Client: The target is a bacterial HxlR family transcriptional regulator.

Target sequence: MTDPSTFRSHCPTNYALEHFGDRWTLLIIRDLLFLEKQYFREFLSGEEAISTNILSDRLKKMEKDGLIAHRSDPADARRQVYLLTDKGIDLARIMVEINRWSAKHDPFTDVPPDYARRVEEDFESVIAQAVARARAKL

Starting nanobody: QVQLVESGGGLVRTGGSLRLSCAASGSTSSGKQMKWYRQAPGLQREWIATIRSSGRVFYASSVEGRFTGSRENEETVYLYLNNLEPEDTAVYYCEVSFRGAFVPYWGQGTQVTVSS

This is the structural model for those sequences.
């Protein structure tokens, strides 16, 4: 059992903030879940321009929180890959909902119109595909 | 609707060079990061390079020092392949992914074959 005294409270909202209430954690989840990134250099390449120090610290914290793990690449034991745990994969629906909210309210959204239509018309399928891709890597 | 077209592949001898290009078109593809992948028969797709909207390039360790990526403009990127080896033989794909879209867009690929 993790030490519950480190959390400000066990309110479900605060539990979520303790895990991904910063500017970077959900972007790493996006990268793992939807963009099929798995290497440190891939996460570093994102347009939001995370620094190496921040990325390293966030990955360590996310592992401690049980959201991600790392291991040798099954295809090449010399490489290390990051992957979502089941706890991390459970964020898939939340991520799609956050992006739907953002696309609705941001007139400058990066979401292409054809993708926005697909999410609205086939919401459950978008989530199921992301979950399946992430689980296939376990 | 986003469309990606790769070109510049071909047959080249060991030690040779090629320039690949990727042209993206569509209503939302401008100014986004574009990525290069390759896939040899029977192998998993391998990430090669990412070119940010700013033009900064990040490379996989397997190609660093031999391959150079660049951005000409918001729709077009290049990948310069130098000192090619038979192990570089693969179909090379361009990809664009929108940060909020959850689905990357891919081209049909361009074949690079390196003869010994």
């Amino acid at each position: 059992m993790t030490d519950p005294s480190t959390f400000r409270s066990h309110c479900p909202t605060n539990y979520a903030l303790e895990h991904f209430g910063d500017r970077w954690t959900l972007l790493i989840i996006r990268d793992l879940l939807f963009l099929e990134k798995q290497y440190f250099r891939e996460f570093l390449s994102g347009e939001e321009a995370i620094s190496t120090n921040i990325l390293s610290d966030r990955l360590k914290k996310m592992e401690k929180d049980g959201l991600i793990a790392h291991r040798s690449d099954p295809a090449d034991a010399r490489r290390q890959v990051y992957l979502l745990t089941d706890k991390g994969i459970d964020l898939a629906r939340i991520m799609v909902e956050i992006n739907r909210w953002s696309a609705k309210h941001d007139p400058f959204t990066d979401v292409p119109p054809d993708y926005a239509r697909r999410v609205e018309e086939d919401f459950e399928s978008v989530i199921a595909q992301a979950v399946a891709r992430a689980r296939a890597k376990l | 609707q986003v469309q990606l077209v790769e070109s510049g592949g071909g047959l080249v001898r060991t030690g040779g060079s090629l320039r690949l290009s990727c042209a993206a078109s569509g209503s939302t593809s401008s100014g986004k990061q574009m990525k290069w992948y390759r896939q040899a028969p029977g192998l998993q797709r391998e990430w090669i390079a990412t070119i940010r909207s700013s033009g900064r390039v990040f490379y996989a360790s397997s190609v660093e020092g031999r391959f150079t990526g660049s951005r000409e403009n918001e729709e077009t990127v290049y990948l310069y392949l130098n000192n090619l080896e038979p192990e570089d033989t693969a179909v090379y794909y361009c990809e664009v992914s929108f940060r909020g879209a959850f689905v990357p867009y891919w081209g049909q690929g361009t074949q690079v074959t390196v003869s010994s």

Consultant: Every structure and verdict here comes from computation, not from measured binding.

Client: Numbering each chain sequentially, what does T28N/R52Y/S53T/F98I do to the nanobody?

Consultant: In CDR2, Arg52 hydrogen-bonds to the target backbone at Leu44, Ser45 and Gly46, and Ser53 to target Glu47. Phe98 in CDR3 rests on target Pro112, while Thr28 in CDR1 has no stable contact. The variant is predicted to bind far more weakly, with no reliable pose. Tyrosine probably cannot reproduce arginine's fan of hydrogen bonds, though other swaps may contribute.

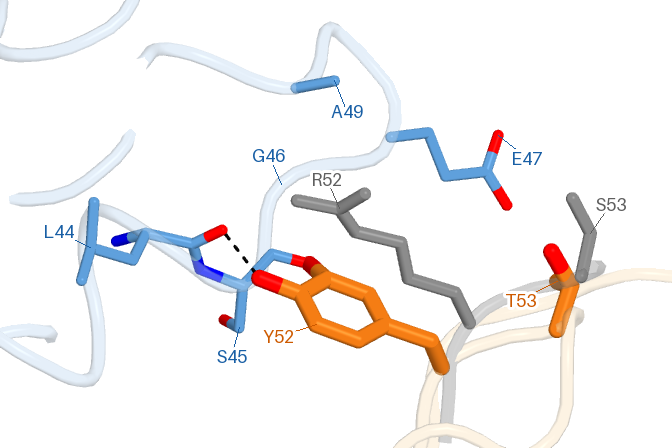
R52Y and S53T beside target Leu44 to Glu47 and Ala49, with old side chains gray, new ones orange and target residues blue. These views use one predicted model apiece and draw its polar contacts as dashes; some don't hold up in repeat predictions, and the text doesn't count them.

Client: What about F58I/F98D/A101G/Y105Q?

Consultant: Phe58 lies against target Leu44 and Ser45, Ala101 against Tyr115, and Phe98 and Tyr105 against Pro112, with Tyr105 also hydrogen-bonding to target Asp114. These swaps are predicted to be harmful, so the start remains the reference. Ile58 keeps only Ser45, Asp98 and Gly101 merely graze the target, and Gln105 loses hold. Removing three aromatic rings likely sacrifices too much packing.

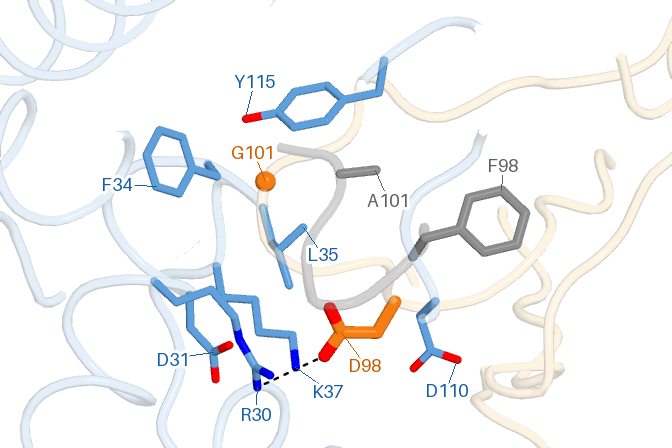
F98D and A101G near target Phe34, Leu35, Asp110 and Tyr115.

Client: And R52K/R99K/F102I/Y105L?

Consultant: Besides Arg52 and Tyr105, this replaces Arg99, which forms a salt bridge with target Asp110, and Phe102, which sits against target Phe34, Asn99 and Tyr115. Much weaker binding is predicted, and no dependable pose emerges. Both lysines preserve charge, so charge alone seems insufficient.

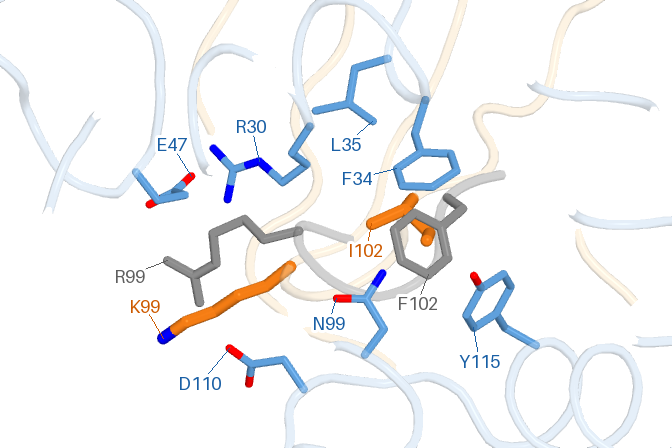
F102I and R99K near target Phe34, Asn99, Asp110 and Tyr115.

Client: How does T28A/F58W/Y59K/A101G fare?

Consultant: Thr28 is free, Phe58 covers target Leu44 and Ser45, Tyr59's backbone bonds to target Arg41, and Ala101 meets target Tyr115. This variant is predicted to bind more weakly. Trp58 and Lys59 retain those contacts, but the binder's Arg52 loses its bonds to Leu44 and Ser45. The bulkier tryptophan may be nudging CDR2 out of place.

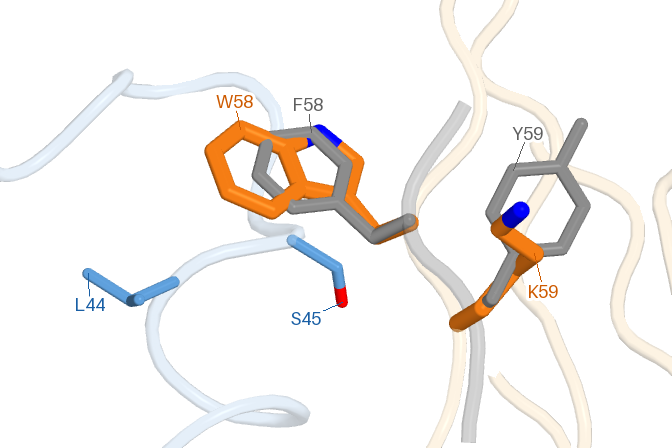
F58W and Y59K with target Leu44 and Ser45.

Client: What happens with S53N/F102H/Y105L?

Consultant: Ser53 holds target Glu47 through both backbone and side chain, Phe102 lies by target Phe34, and Tyr105 meets target Pro112 and Asp114. The combination is predicted to be harmful. His102 keeps its neighbors and adds a hydrogen bond to target Asn99, but Asn53 retains only the backbone bond and Leu105 has no lasting contact. Those losses plausibly outweigh the gain.

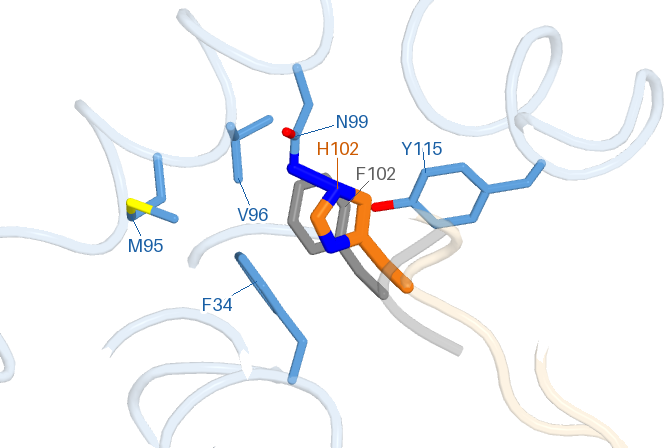
F102H among target Phe34, Met95, Val96, Asn99 and Tyr115.

Client: And K32E/R52A?

Consultant: Lys32 in CDR1 only brushes target Glu47, whereas Arg52 packs against it and Ala49 while bonding to the nearby backbone. The pair is predicted to be very harmful, leaving no trustworthy pose. Alanine cannot make arginine's side-chain bonds, and Glu32 may be repelled by the acidic target surface.

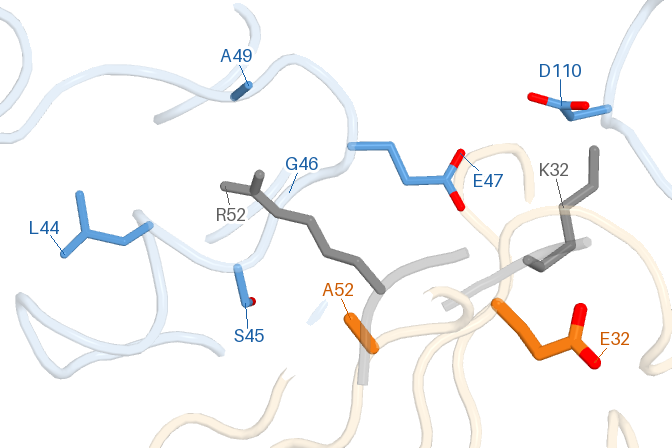
R52A and K32E near target Leu44 to Glu47, Ala49 and Asp110.

Client: What of R52K/R99S/F102Y?

Consultant: These replace the binder's contacts with the target's Leu44 to Gly46 backbone, Asp110 and Phe34, respectively. The variant is predicted to bind much more weakly, again without a credible pose. Arg52 is the common suspect, since every variant lacking it has collapsed so far.

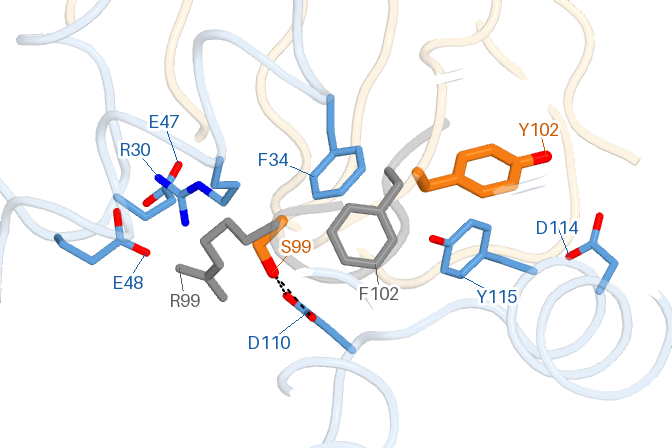
F102Y and R99S near target Arg30, Phe34, Glu47, Asp110 and Tyr115.

Client: How about Q33N/S97A/R99S/P104K?

Consultant: Gln33 bonds to the target's Ser45 backbone and leans on Glu47, and Arg99 pairs with target Asp110. Ser97 and Pro104 just skim target Leu35 and Phe34, respectively. This variant is predicted to bind more tightly and becomes the reference. Asn33 and Ala97 keep the old contacts, Ser99 settles against target Arg30 and Leu35, and Lys104 forms a salt bridge with target Glu36. That bridge may help, as may the binder's Lys32 taking over Asp110, but no swap is isolated.

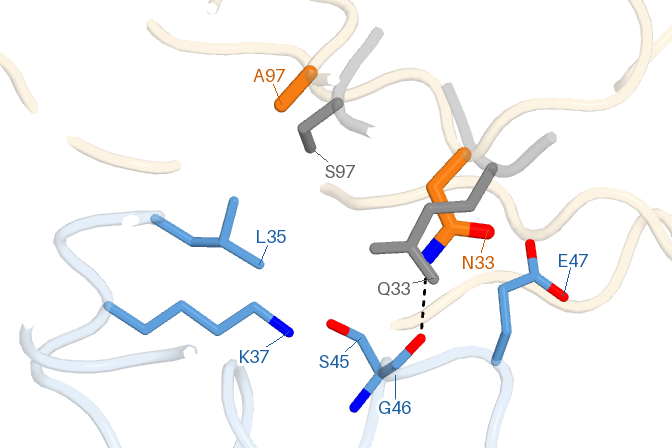
Q33N and S97A near target Leu35, Lys37 and Ser45 to Glu47.

Client: What does K32E/S53A/S99T do?

Consultant: Lys32 now pairs with target Asp110, Ser53 bonds to Glu47, and Ser99 lies against Arg30 and Leu35. The swaps are predicted to be severely harmful, and the pose becomes uncertain. Glu32 likely turns attraction into repulsion, while Ala53 lacks the bonding hydroxyl.

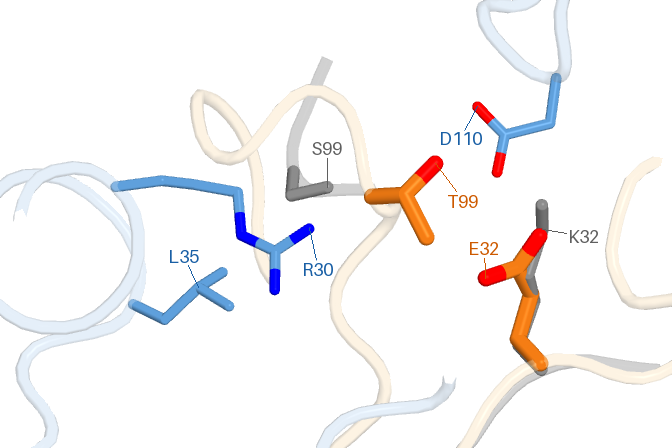
S99T and K32E, laid onto the earlier design's pose, near target Arg30, Leu35 and Asp110.

Client: And G31S/A101G?

Consultant: Gly31 scarcely reaches target Glu47, and Ala101 rests on target Tyr115. The pair is predicted to be helpful, making this the new reference. Both new residues touch the target only lightly, but the binder gains hydrogen bonds from Asn33's backbone to Glu47, Ser99's backbone to Asp110, and Lys104 to Phe34's backbone. Glycine may let CDR3 resettle, although A101G also appears in two weaker variants, so any benefit could depend on context.

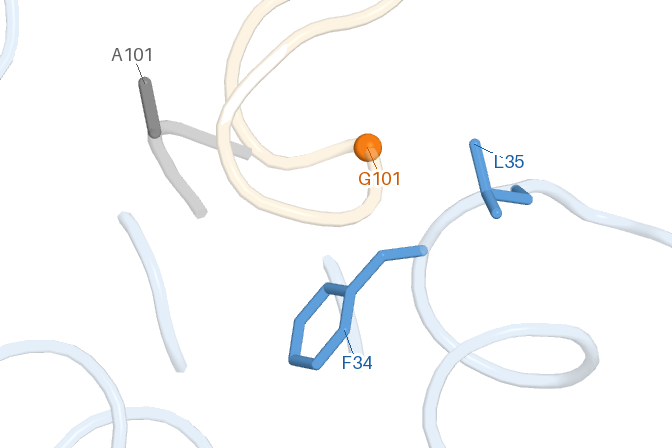
A101G beside target Phe34 and Leu35, with the old binder laid onto the new pose.

Client: What about S29F/S31R/Y59L?

Consultant: Ser29 has no stable partner, Ser31 grazes target Glu47, and Tyr59 bonds to target Arg41 through its backbone. Tighter binding is predicted, and all three swaps enter the reference. Their own contacts are unchanged. The binder's Phe98 gains packing on target Asp110, while its Asn33 loses the bond to Ser45 and its Glu46 a salt bridge to Arg79. The contacts do not explain the improvement.

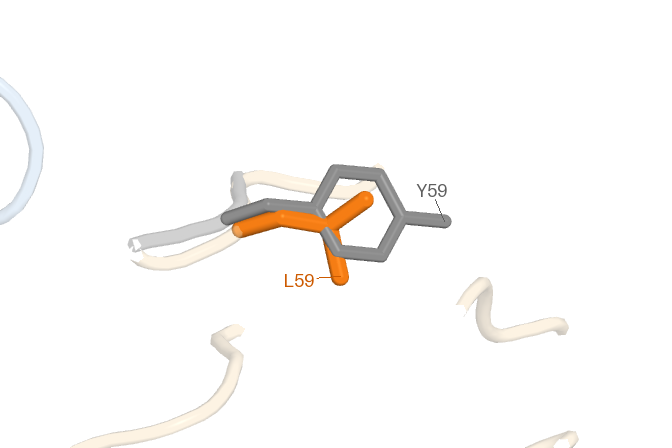
Y59L, with no target residue close enough to be drawn.

Client: How does R52Y/L59I/F102V compare?

Consultant: Arg52 still grips the target backbone, Leu59 bonds to target Arg41, and Phe102 now nestles among target Phe34, Val96, Asn99 and Val126. The variant is predicted to bind far more weakly and finds no reliable pose. Besides the loss of arginine, valine probably underfills that largely hydrophobic pocket.

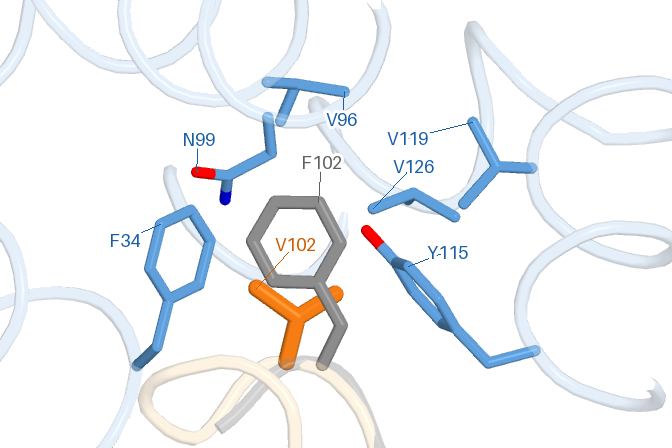
F102V among target Phe34, Val96, Asn99, Tyr115, Val119 and Val126.

Client: And R31N/K32R/R52F?

Consultant: Arg31 brushes target Glu47, Lys32 pairs with Asp110, and Arg52 bonds along Leu44 to Gly46. This set is predicted to be very harmful, with no convincing pose. Arg32 keeps its charge, so the likelier cause is Phe52, whose ring offers no hydrogen-bond donors.

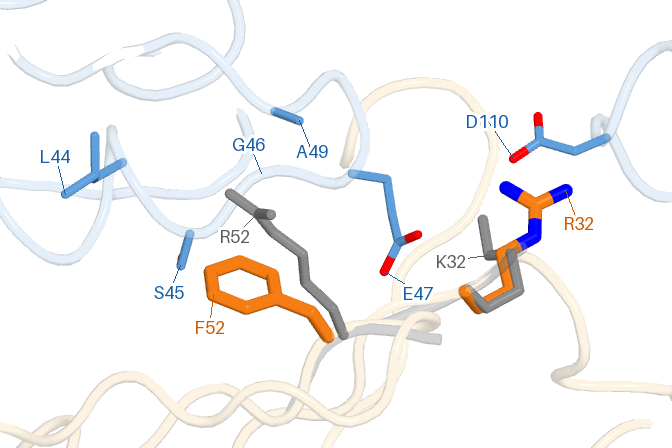
R52F and K32R, laid onto the earlier design's pose, near target Leu44 to Glu47, Ala49 and Asp110.

Client: What happens with R52K/F102G?

Consultant: Arg52 holds the target backbone and Phe102 fills the pocket by target Phe34. Binding is predicted to be much weaker. Lys52 bonds only to Gly46, the binder's Ser53 loses its bonds to Glu47, and Gly102 makes just glancing contact. Both anchors appear to loosen.

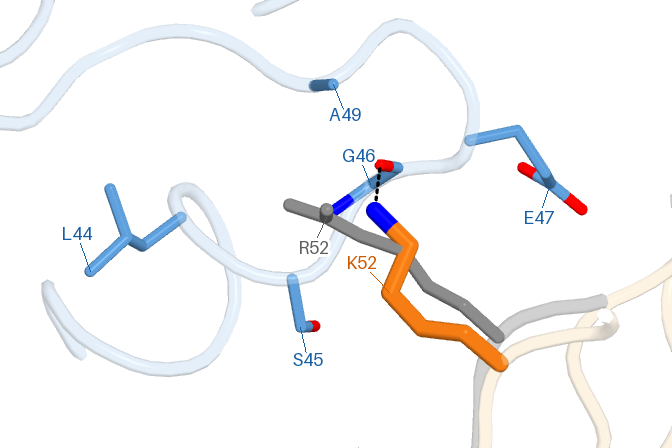
R52K beside target Leu44 to Glu47 and Ala49.

Client: And R52K/F102W/Y105I?

Consultant: This replaces the same two anchors, plus Tyr105, which now hardly touches target Pro112. It is predicted to bind far more weakly. Trp102 fills the pocket and also reaches target Arg100 and Val119, yet Lys52 again bonds only to Gly46, and Ser53 again releases Glu47. The repeated pattern suggests that lysine's single amino group cannot replace arginine's broad guanidinium.

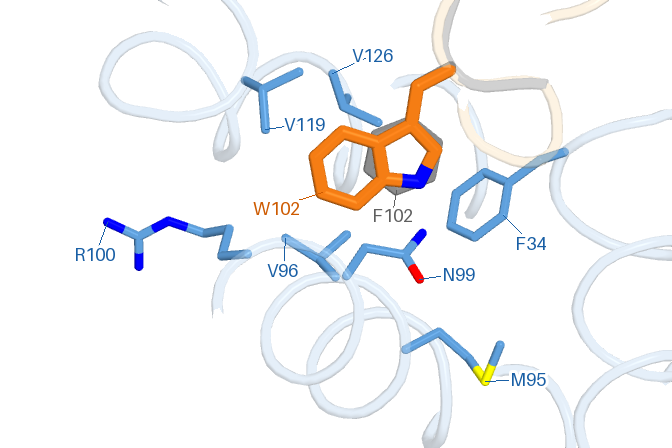
F102W among target Phe34, Val96, Asn99, Arg100, Val119 and Val126.

Client: What does G101L/Y105F do?

Consultant: Gly101 skims target Phe34 and Leu35, and Tyr105 skims Pro112. These swaps are predicted to be harmful. Both new side chains lie against target Tyr115, with Leu101 also reaching Val111. However, the binder's Phe98 and Ser99 lose Asp110, and its Val103 loses Tyr115. The added bulk at 101 may displace CDR3.

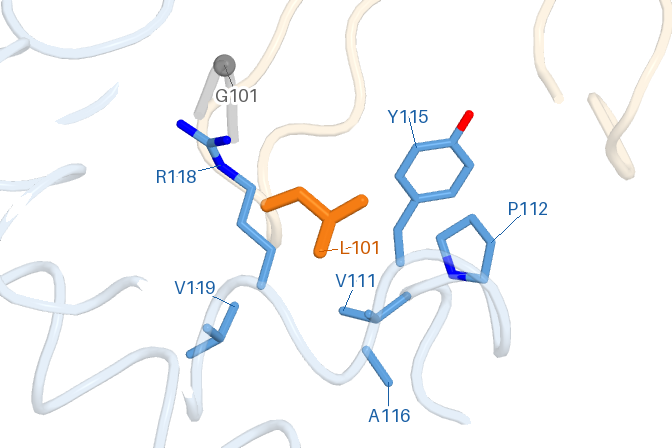
G101L near target Val111, Pro112 and Tyr115, with the old binder laid onto the new pose.

Client: Which design comes out best overall?

Consultant: The one carrying S29F/G31R/Q33N/Y59L/S97A/R99S/A101G/P104K. It is predicted to bind far more tightly than the start, with a confidently modelled interface.

Final sequence: QVQLVESGGGLVRTGGSLRLSCAASGSTFSRKNMKWYRQAPGLQREWIATIRSSGRVFLASSVEGRFTGSRENEETVYLYLNNLEPEDTAVYYCEVAFSGGFVKYWGQGTQVTVSS

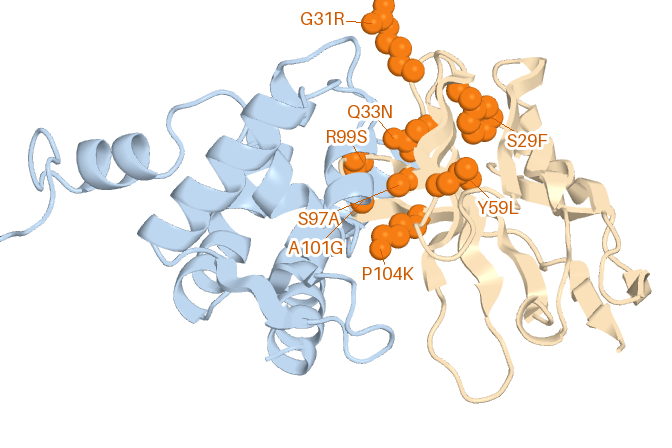
The final complex, with the target pale blue, the binder pale orange and side chains that differ from the start as orange spheres.

Client: So what does this target want from a binder?

Consultant: The predictions favor arginine at binder position 52, donating hydrogen bonds to the target's Leu44 to Gly46 backbone, with a small hydroxyl at 53 for Glu47. Every variant lacking Arg52 is predicted to bind far more weakly, though each carries other swaps too.

They also favor aromatic packing: binder Phe102 in the pocket by target Phe34, Val96 and Val126, Phe58 on Leu44 and Ser45, Phe98 on Pro112, and framework Trp47 on Arg41 and Glu42. Complementary charges surround these, with binder Lys32 facing Asp110, Lys104 and Arg45 facing Glu36, and Glu64 facing Arg41. Small residues at 99 and 101 seem to suit CDR3's fit.

The predictions argue against replacing Arg52, even with lysine, and more tentatively against an acid at 32, bulk at 101, or removing the rings at 58, 98 and 102.